# Designing an antibody Fv against a CARD domain-containing protein from Percomorphaceae

Target sequence: MLLTVYSQFIDRVSEPVLKKLLDKLLEQHVINDQEMESVRSQQSRADKARDVIDTVRRKGSKASSLLIDALCEEDPCLFTELNLM

Starting Fv, with each chain numbered sequentially: VH: QVQLVQSGGEVKKPGASVKVSCKASGYTGRPSILSWVRQAPGQGLEWMGWIIVKPDFTNYEQKFQGRVTMTTDTSTGTAYMELRSLTSDDTAVYYCARNLRAVFFGATSGALGVWGQGTTVTVSS VL: DIQLTQSPDSLAVSLGERATINCKSSQSLYDDDYGENALAWYQQKPGQPPKLLIYWEDKLASGVPDRFSGSGSGTDFTLTISSLQAEDVAVYYCQQQFNRIITFGGGTKVDIK

Computed backbone of the complex, before any changes:
Amino acid sequence: MLLTVYSQFIDRVSEPVLKKLLDKLLEQHVINDQEMESVRSQQSRADKARDVIDTVRRKGSKASSLLIDALCEEDPCLFTELNLM
Amino acid sequence: QVQLVQSGGEVKKPGASVKVSCKASGYTGRPSILSWVRQAPGQGLEWMGWIIVKPDFTNYEQKFQGRVTMTTDTSTGTAYMELRSLTSDDTAVYYCARNLRAVFFGATSGALGVWGQGTTVTVSS
Amino acid sequence: DIQLTQSPDSLAVSLGERATINCKSSQSLYDDDYGENALAWYQQKPGQPPKLLIYWEDKLASGVPDRFSGSGSGTDFTLTISSLQAEDVAVYYCQQQFNRIITFGGGTKVDIK
């Protein structure tokens, strides 16, 4: 069984990168202050990562594209390993 | 809508270098991936590598590793490909091409949706 | 490394007739996350850059006439031109990306019979 890119993002994104992703998403109005605080309230890095990706996916393809752009800027190695290019 | 405009053709002697530019009109400041693909006369397409425009992050095909350098100027949306130690086997049309964007969190097809017009490089004694 | 083998090398088809071009990959191109095969097709006319026709096996690129279609399975793929037009005389390439490496097929030249 192949791991999905969804699960690989959750497993592999670091907390420092995740914080930078959140800052970019807030700056670009992809997420609001309440959604930012919801992510920050999660206990684990993995739960934070899941909350981010689920929130972005619910908002549609433009929001997903902006998260992908932010990942490219902040962790190009992971970006390319996930084939998000 | 992005258009890719490349620099003009060049004639080079063996052992020289060539630097081809590729400018994205309508560049938005967003990350994009540019591939460089060449085509020798009467031959098929040969992928050379790609570069992420922002940040500069490269992946070169093994054949060109050590001879190629890809760079960008993100302020202008211009990419550059430099090929060194030219031989007659490097005579080709050189294209830049941009990946289709991922629209969902998953792999892309790797499809190249926008192509430059090509730059002819002729290497002759 | 994934290899793409196109067949035939060249093909002559009468105007208005069906043209069929094959591409075989050395391993599956199925993407579990998308549920699609990651194969693209390009058209290249003399003196022009390649033009994207098909991506994700069967998705028509913007502005491509619907006489072009793609089909296939995990390793065997087909580009079909349902009714060949004069402007379809070109070389056609398949393409994939695996592990950050892009590979093209060798090309299939289509001419009018």

All structures and effects described here are a model's predictions, plausible but untested by experiment.

## Trial 1: phenylalanine in place of heavy Arg30, leucine in place of heavy Ala102

In the starting design, our first reference, heavy Arg30 hydrogen-bonds to target Ser65 and forms a salt bridge with target Asp69. Heavy Ala102 grazes target Ile68 and Leu84. What do greasier residues do here?

They are predicted to weaken binding, and the model cannot place the variant reliably. Losing the salt bridge is a plausible cause, though leucine may also crowd the interface.

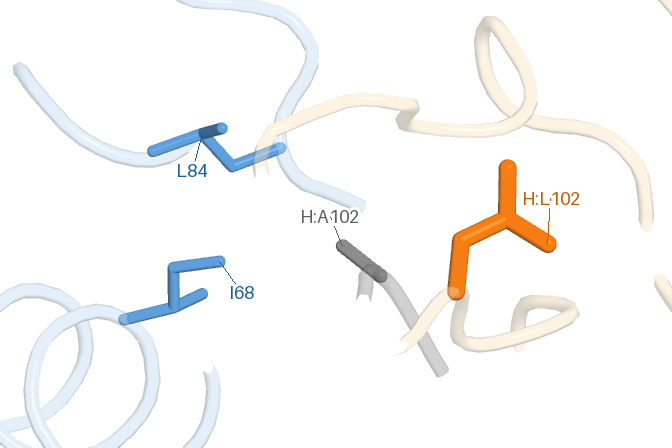
Leucine in place of heavy Ala102 near target Ile68 and Leu84, with the old side chain gray, the new one orange and target residues blue. The close-ups each come from a single predicted structure, whose polar contacts are dashed; the discussion ignores those that don't recur across predictions.

## Trial 2: valine in place of heavy Pro55

This CDR-H2 proline rests against target Glu73 and Pro76. How does valine compare?

The variant is predicted to bind more tightly and becomes the reference. Valine keeps the same partners, while light Arg100 gains packing against target Glu81. Releasing proline's backbone constraint may help the loop settle.

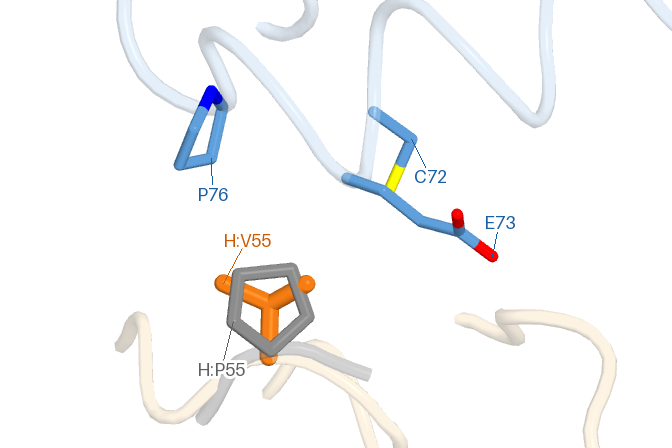
Valine in place of heavy Pro55, with target Cys72, Glu73 and Pro76.

## Trial 3: glycine in place of heavy Phe104

This CDR-H3 ring only brushes target Ser64 and Ile68. What follows its removal?

Predicted binding is essentially unchanged, so the reference stays. The glycine backbone hydrogen-bonds to target Ser65, while heavy Arg30 loses its bond to that serine. The ring seems dispensable.

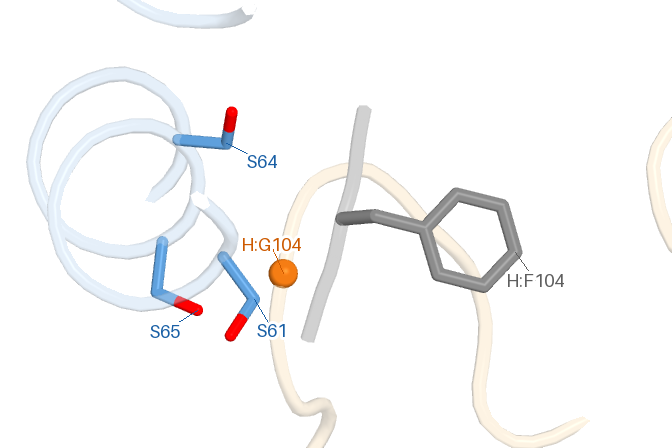
Glycine in place of heavy Phe104, with target Ser61, Ser64 and Ser65.

## Trial 4: tryptophan in place of heavy Ile33, aspartate in place of heavy Phe57, glutamate in place of heavy Phe105

Heavy Ile33 contacts target Phe79 and Met85, and heavy Phe57 covers target Pro76, Cys77 and Thr80. Heavy Phe105 nestles among target residues including Val5, Tyr6, Ile53 and Ile68. How does this combination fare?

The result is a large predicted loss, with no dependable binding geometry. Burying carboxylates against nonpolar surfaces is probably costly, and tryptophan may not fit.

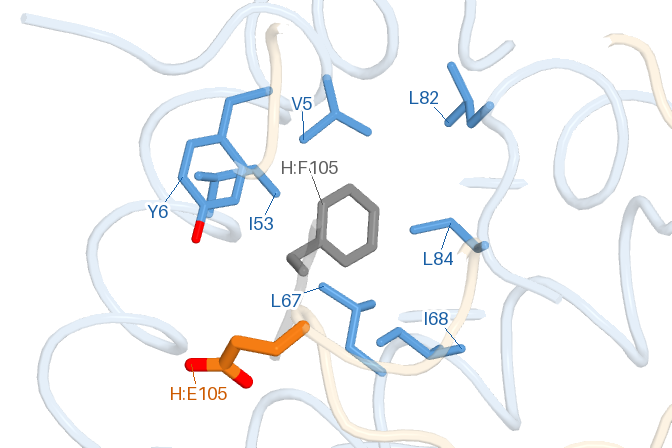
Glutamate in place of heavy Phe105, overlaid on the earlier pose, with target residues including Val5, Tyr6, Ile53 and Ile68.

## Trial 5: isoleucine in place of heavy Phe105, histidine in place of heavy Gly106, glutamate in place of light Gln97

Heavy Phe105 fills that hydrophobic pocket. Heavy Gly106 skims target Val5, Asn83 and Leu84, and light Gln97 skims target Asn83 and Met85. What is the combined effect?

Binding is predicted to weaken. The binder shifts, and none of the new residues keeps a consistent contact. Isoleucine may lack the ring's reach, or histidine may push the loop away.

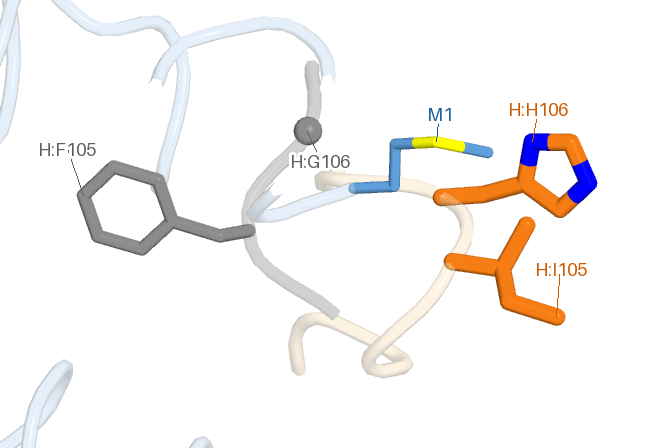
Isoleucine in place of heavy Phe105 and histidine in place of heavy Gly106, with target Met1 and the old binder overlaid on the new pose.

## Trial 6: tyrosine in place of heavy Pro31, isoleucine in place of heavy Phe57, asparagine in place of heavy Thr108

Heavy Pro31 lies against target Asp69, Cys72 and Glu73, and heavy Phe57 covers the target's Pro76 patch. Heavy Thr108 hydrogen-bonds to the backbone of target Asn83 and Met85. Where do these changes lead?

They are predicted to weaken binding sharply, leaving the complex's arrangement uncertain. Tyrosine may be too bulky, though any of the changes could contribute.

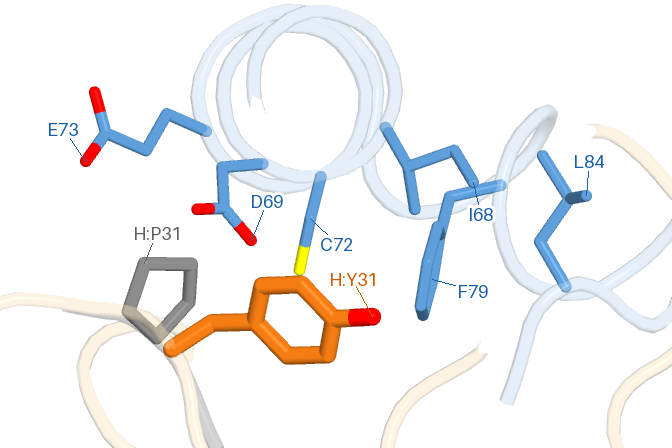
Tyrosine in place of heavy Pro31, with target residues including Asp69, Cys72 and Glu73.

## Trial 7: glycine in place of heavy Phe104, asparagine in place of light Asp33

Heavy Phe104 makes only glancing contact. Light Asp33 lies along target Leu3, Thr4 and Val5, hydrogen-bonding to the backbone of the latter two. What does this pairing do?

It brings a predicted gain and becomes the reference. The glycine backbone bonds to target Ser61 and Ser65, while asparagine stays against target Val5 and bonds to target Gln8. Since glycine alone was neutral, asparagine appears to tip the balance, perhaps because an uncharged amide is easier to bury.

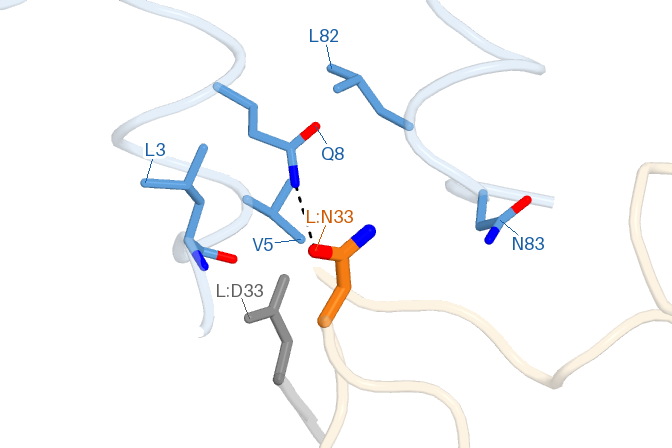
Asparagine in place of light Asp33, with target residues including Leu3, Val5 and Gln8, and the old binder overlaid on the new pose.

## Trial 8: arginine in place of heavy Pro31, valine in place of light Gln97

Heavy Pro31 sits by target Asp69, Cys72 and Glu73, while light Gln97 just reaches target Met85. How does the interface respond?

The variant is predicted to bind more weakly. Arg31 forms a salt bridge with target Asp69, but heavy Arg30 loses its own, and valine finds no lasting partner. The arginines probably compete for one carboxylate.

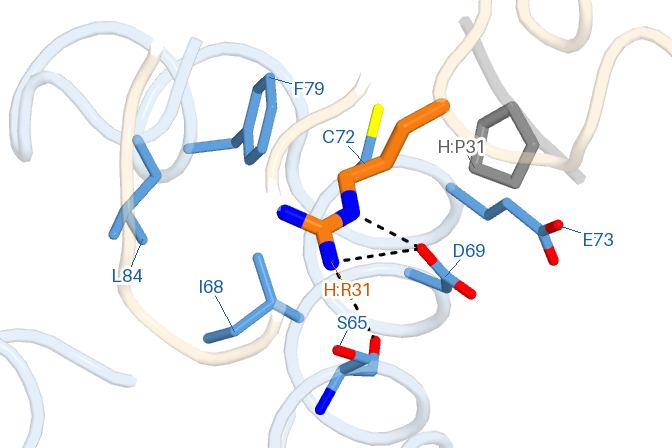
Arginine in place of heavy Pro31, with target residues including Ile68, Asp69, Cys72 and Phe79.

## Trial 9: arginine in place of heavy Ile33, leucine in place of light Arg100

Heavy Ile33 leans on target Phe79 and Met85. Light Arg100 touches and hydrogen-bonds to target Thr80. What comes of moving the charge?

A predicted loss follows. Arg33 bonds to the backbone of target Met85 but gives up isoleucine's packing, and heavy Trp50 also loses that methionine. Leucine touches target Thr80 without the bond. The lost nonpolar contact likely matters.

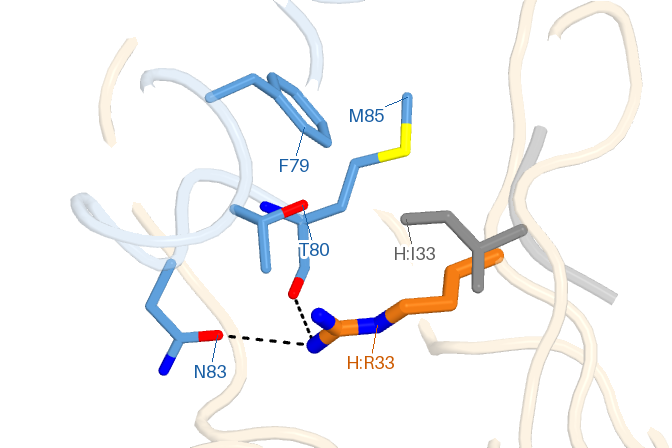
Arginine in place of heavy Ile33, with target Phe79, Thr80, Asn83 and Met85.

## Trial 10: tyrosine in place of heavy Lys54, lysine in place of heavy Arg101

Heavy Lys54 and Arg101 form salt bridges with target Glu73 and Asp69, respectively. What happens when both change?

Predicted binding falls steeply, and the model finds no trustworthy placement. Tyrosine cannot form a salt bridge, and lysine may not reproduce arginine's geometry.

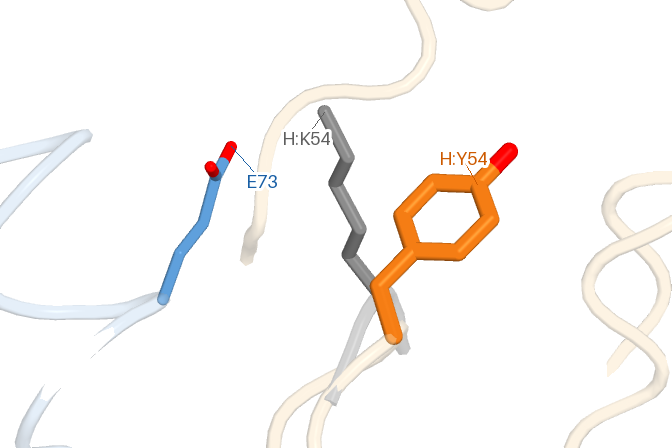
Tyrosine in place of heavy Lys54, overlaid on the earlier pose, with target Glu73.

## Trial 11: methionine in place of heavy Ile52, methionine in place of light Asp32

Heavy Ile52 contacts target Cys72 and Phe79, and light Asp32 grazes target Leu2. How do flexible, nonpolar side chains perform?

They are predicted to weaken binding. Heavy Met52 keeps its partners and adds target Pro76, while light Met32 holds no regular contact. The contacts do not clearly explain the loss.

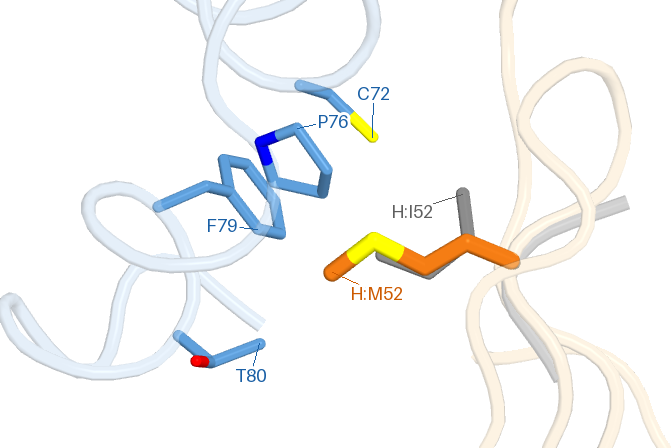
Methionine in place of heavy Ile52, with target Cys72, Pro76, Phe79 and Thr80.

## Trial 12: aspartate in place of heavy Arg30, alanine in place of heavy Thr108

Heavy Arg30 pairs with target Asp69, and heavy Thr108 shares a backbone hydrogen bond with target Met85. What is the effect?

Weaker binding is predicted. Aspartate disengages, plausibly repelled by target Asp69. Alanine rests against target Met85 without the backbone bond.

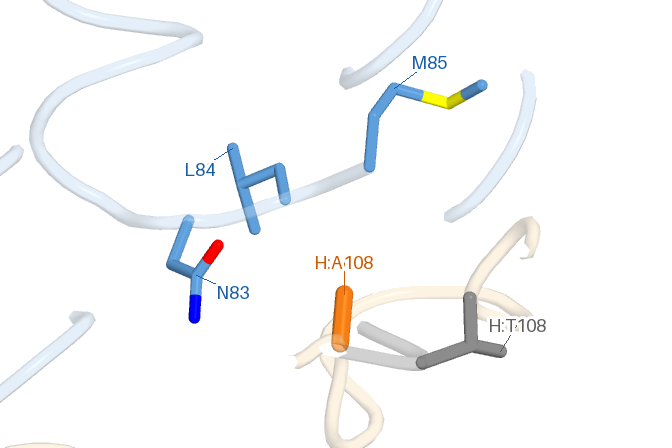
Alanine in place of heavy Thr108, with target Asn83, Leu84 and Met85.

## Trial 13: serine in place of heavy Pro31, valine in place of light Tyr34

Heavy Pro31 meets target Asp69, Cys72 and Glu73. Light Tyr34 contacts target Val5 and Asn83 and bonds to the backbone of target Leu82 and Asn83. How do smaller residues fare?

The outcome is a predicted loss. Serine only skims proline's partners, and valine loses tyrosine's, probably because it is shorter and lacks a hydroxyl.

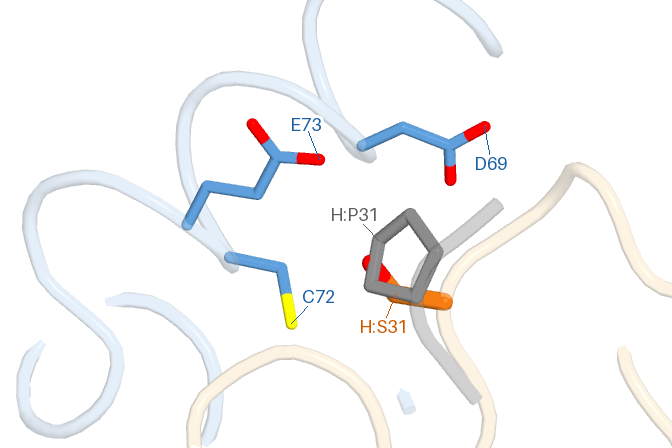
Serine in place of heavy Pro31, with target Asp69, Cys72 and Glu73.

## Trial 14: alanine in place of heavy Pro31, histidine in place of heavy Asn99, asparagine in place of light Arg100

Heavy Pro31 has those same partners, heavy Asn99 brushes target Met85, and light Arg100 bonds to target Thr80. What do these changes yield?

Together they are predicted to strengthen binding, giving a new reference. Alanine retains target Asp69 and Cys72, while histidine and asparagine touch the target only lightly. Heavy Arg30 gains packing against target Asp69, and heavy Ile52 against target Pro76. The contacts offer no clear explanation, and no single change can be credited.

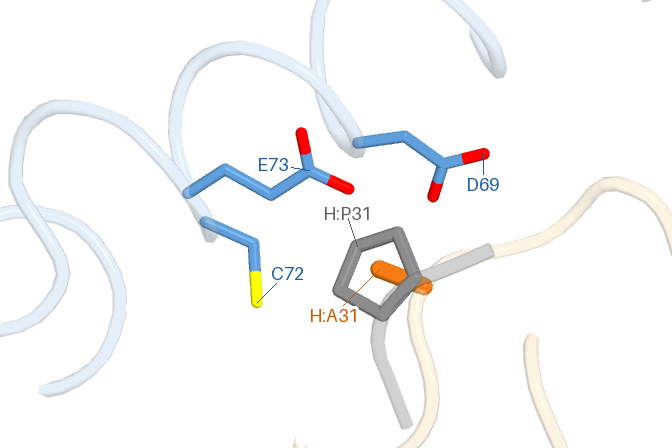
Alanine in place of heavy Pro31, with target Asp69, Cys72 and Glu73.

## Trial 15: lysine in place of heavy Gly29, proline in place of heavy Arg101, serine in place of light Asn100

Heavy Gly29 grazes target Asp69, with which heavy Arg101 forms a salt bridge. Light Asn100 brushes target Thr80 and Met85. What does this rearrangement do?

The variant is predicted to bind far more weakly. Neither lysine nor proline engages the target, and serine stays marginal. Heavy Thr108 and Ser109 lose their backbone bonds to target Met85, suggesting that proline distorts CDR-H3 besides removing a salt bridge.

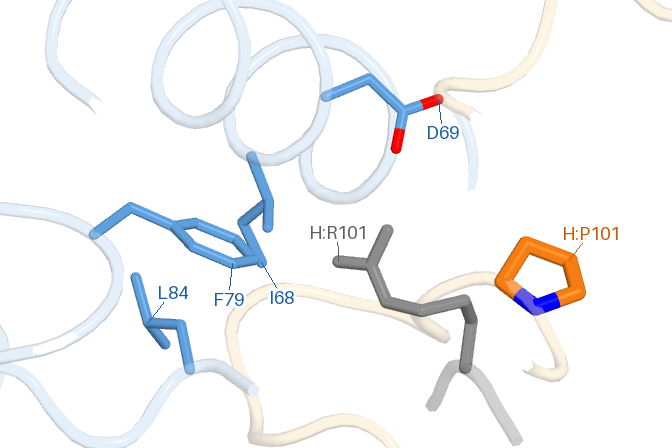
Proline in place of heavy Arg101, with target Ile68, Asp69, Phe79 and Leu84.

## Trial 16: asparagine in place of heavy Arg30, asparagine in place of heavy Gly104, tyrosine in place of light Asn100

Heavy Arg30 pairs with target Asp69, the heavy Gly104 backbone bonds to target Ser65, and light Asn100 lightly touches target Thr80 and Met85. How does binding respond?

The predicted loss is large. Heavy Asn104 meets target Ser61 and tyrosine meets target Thr80 and Glu81, but Arg30's salt bridge and glycine's bond disappear. The new packing apparently cannot compensate.

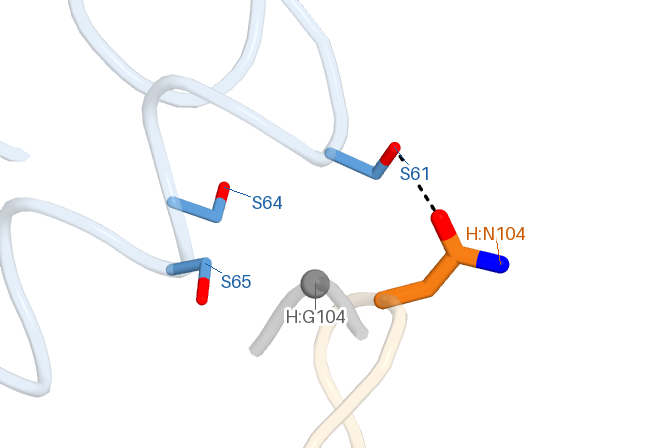
Asparagine in place of heavy Gly104, with target Ser61, Ser64 and Ser65.

## Trial 17: alanine in place of heavy Arg30

Heavy Arg30 lies against target Asp69 and forms a salt bridge with it. What does this change do alone?

It is predicted to weaken binding greatly. Alanine loses touch with the target and the binder shifts, separating heavy Ile33 from target Met85 and heavy Val55 from target Glu73. The arginine appears to anchor the pose, consistent with the losses in every other trial that replaces it.

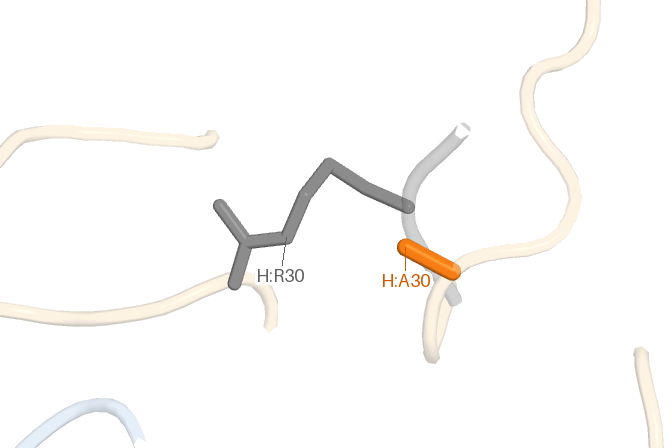
Alanine in place of heavy Arg30, with the old binder overlaid on the new pose and no target residue drawn.

## Trial 18: histidine in place of heavy Arg101, glutamate in place of heavy Phe105, lysine in place of light Asn100

Heavy Arg101 pairs with target Asp69, heavy Phe105 occupies the target's hydrophobic pocket, and light Asn100 skims target Thr80 and Met85. What results?

A large predicted loss results. Histidine merely grazes target Asp69 and glutamate leaves the pocket, while lysine touches target Thr80. Losing both a salt bridge and a buried ring probably explains it.

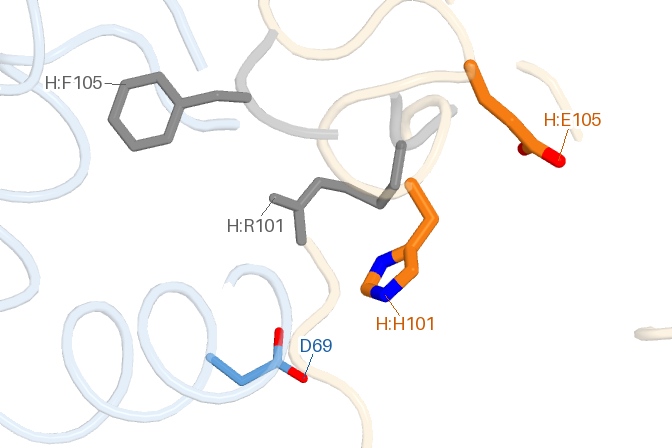
Glutamate in place of heavy Phe105 and histidine in place of heavy Arg101, with target Asp69 and the old binder overlaid on the new pose.

## The resulting design

The best design comes from trial 14 and carries heavy Ala31, Val55, His99 and Gly104, plus light Asn33 and Asn100. It is predicted to bind far more tightly than the start, with a confidently modelled interface.

Final Fv: VH: QVQLVQSGGEVKKPGASVKVSCKASGYTGRASILSWVRQAPGQGLEWMGWIIVKVDFTNYEQKFQGRVTMTTDTSTGTAYMELRSLTSDDTAVYYCARHLRAVGFGATSGALGVWGQGTTVTVSS VL: DIQLTQSPDSLAVSLGERATINCKSSQSLYDDNYGENALAWYQQKPGQPPKLLIYWEDKLASGVPDRFSGSGSGTDFTLTISSLQAEDVAVYYCQQQFNNIITFGGGTKVDIK

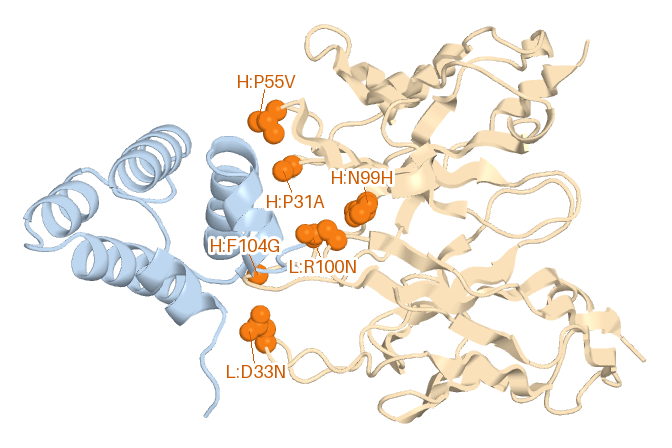
The final complex, with the target pale blue, the binder pale orange and side chains that differ from the start as orange spheres.

## What this target wants from a binder

The predictions favor positive charge facing the target's acidic helix: heavy Arg30 and Arg101 at target Asp69, and heavy Lys54 at target Glu73. The evidence is clearest for Arg30, the only one of these changed alone.

They also favor an aromatic ring at heavy 105, against target Val5, Tyr6, Ile53 and Ile68. Hydrophobic heavy Ile33, Trp50, Ile52, Val55 and Phe57 cover the surface around target Cys72, Pro76, Phe79 and Met85, with a small nonpolar residue at heavy 31.

Hydrogen bonds complete the modelled interface. The heavy Gly104 backbone meets target Ser65, and the heavy Thr108 and Ser109 backbones meet target Met85. Neutral light Asn33 reaches target Gln8, and light Tyr34 reaches target Asn83.

Although most changes are tested in combination, the predictions argue against removing the salt bridges, putting charges on the nonpolar patches, adding bulk at heavy 31, shortening light Tyr34 or placing proline at heavy 101.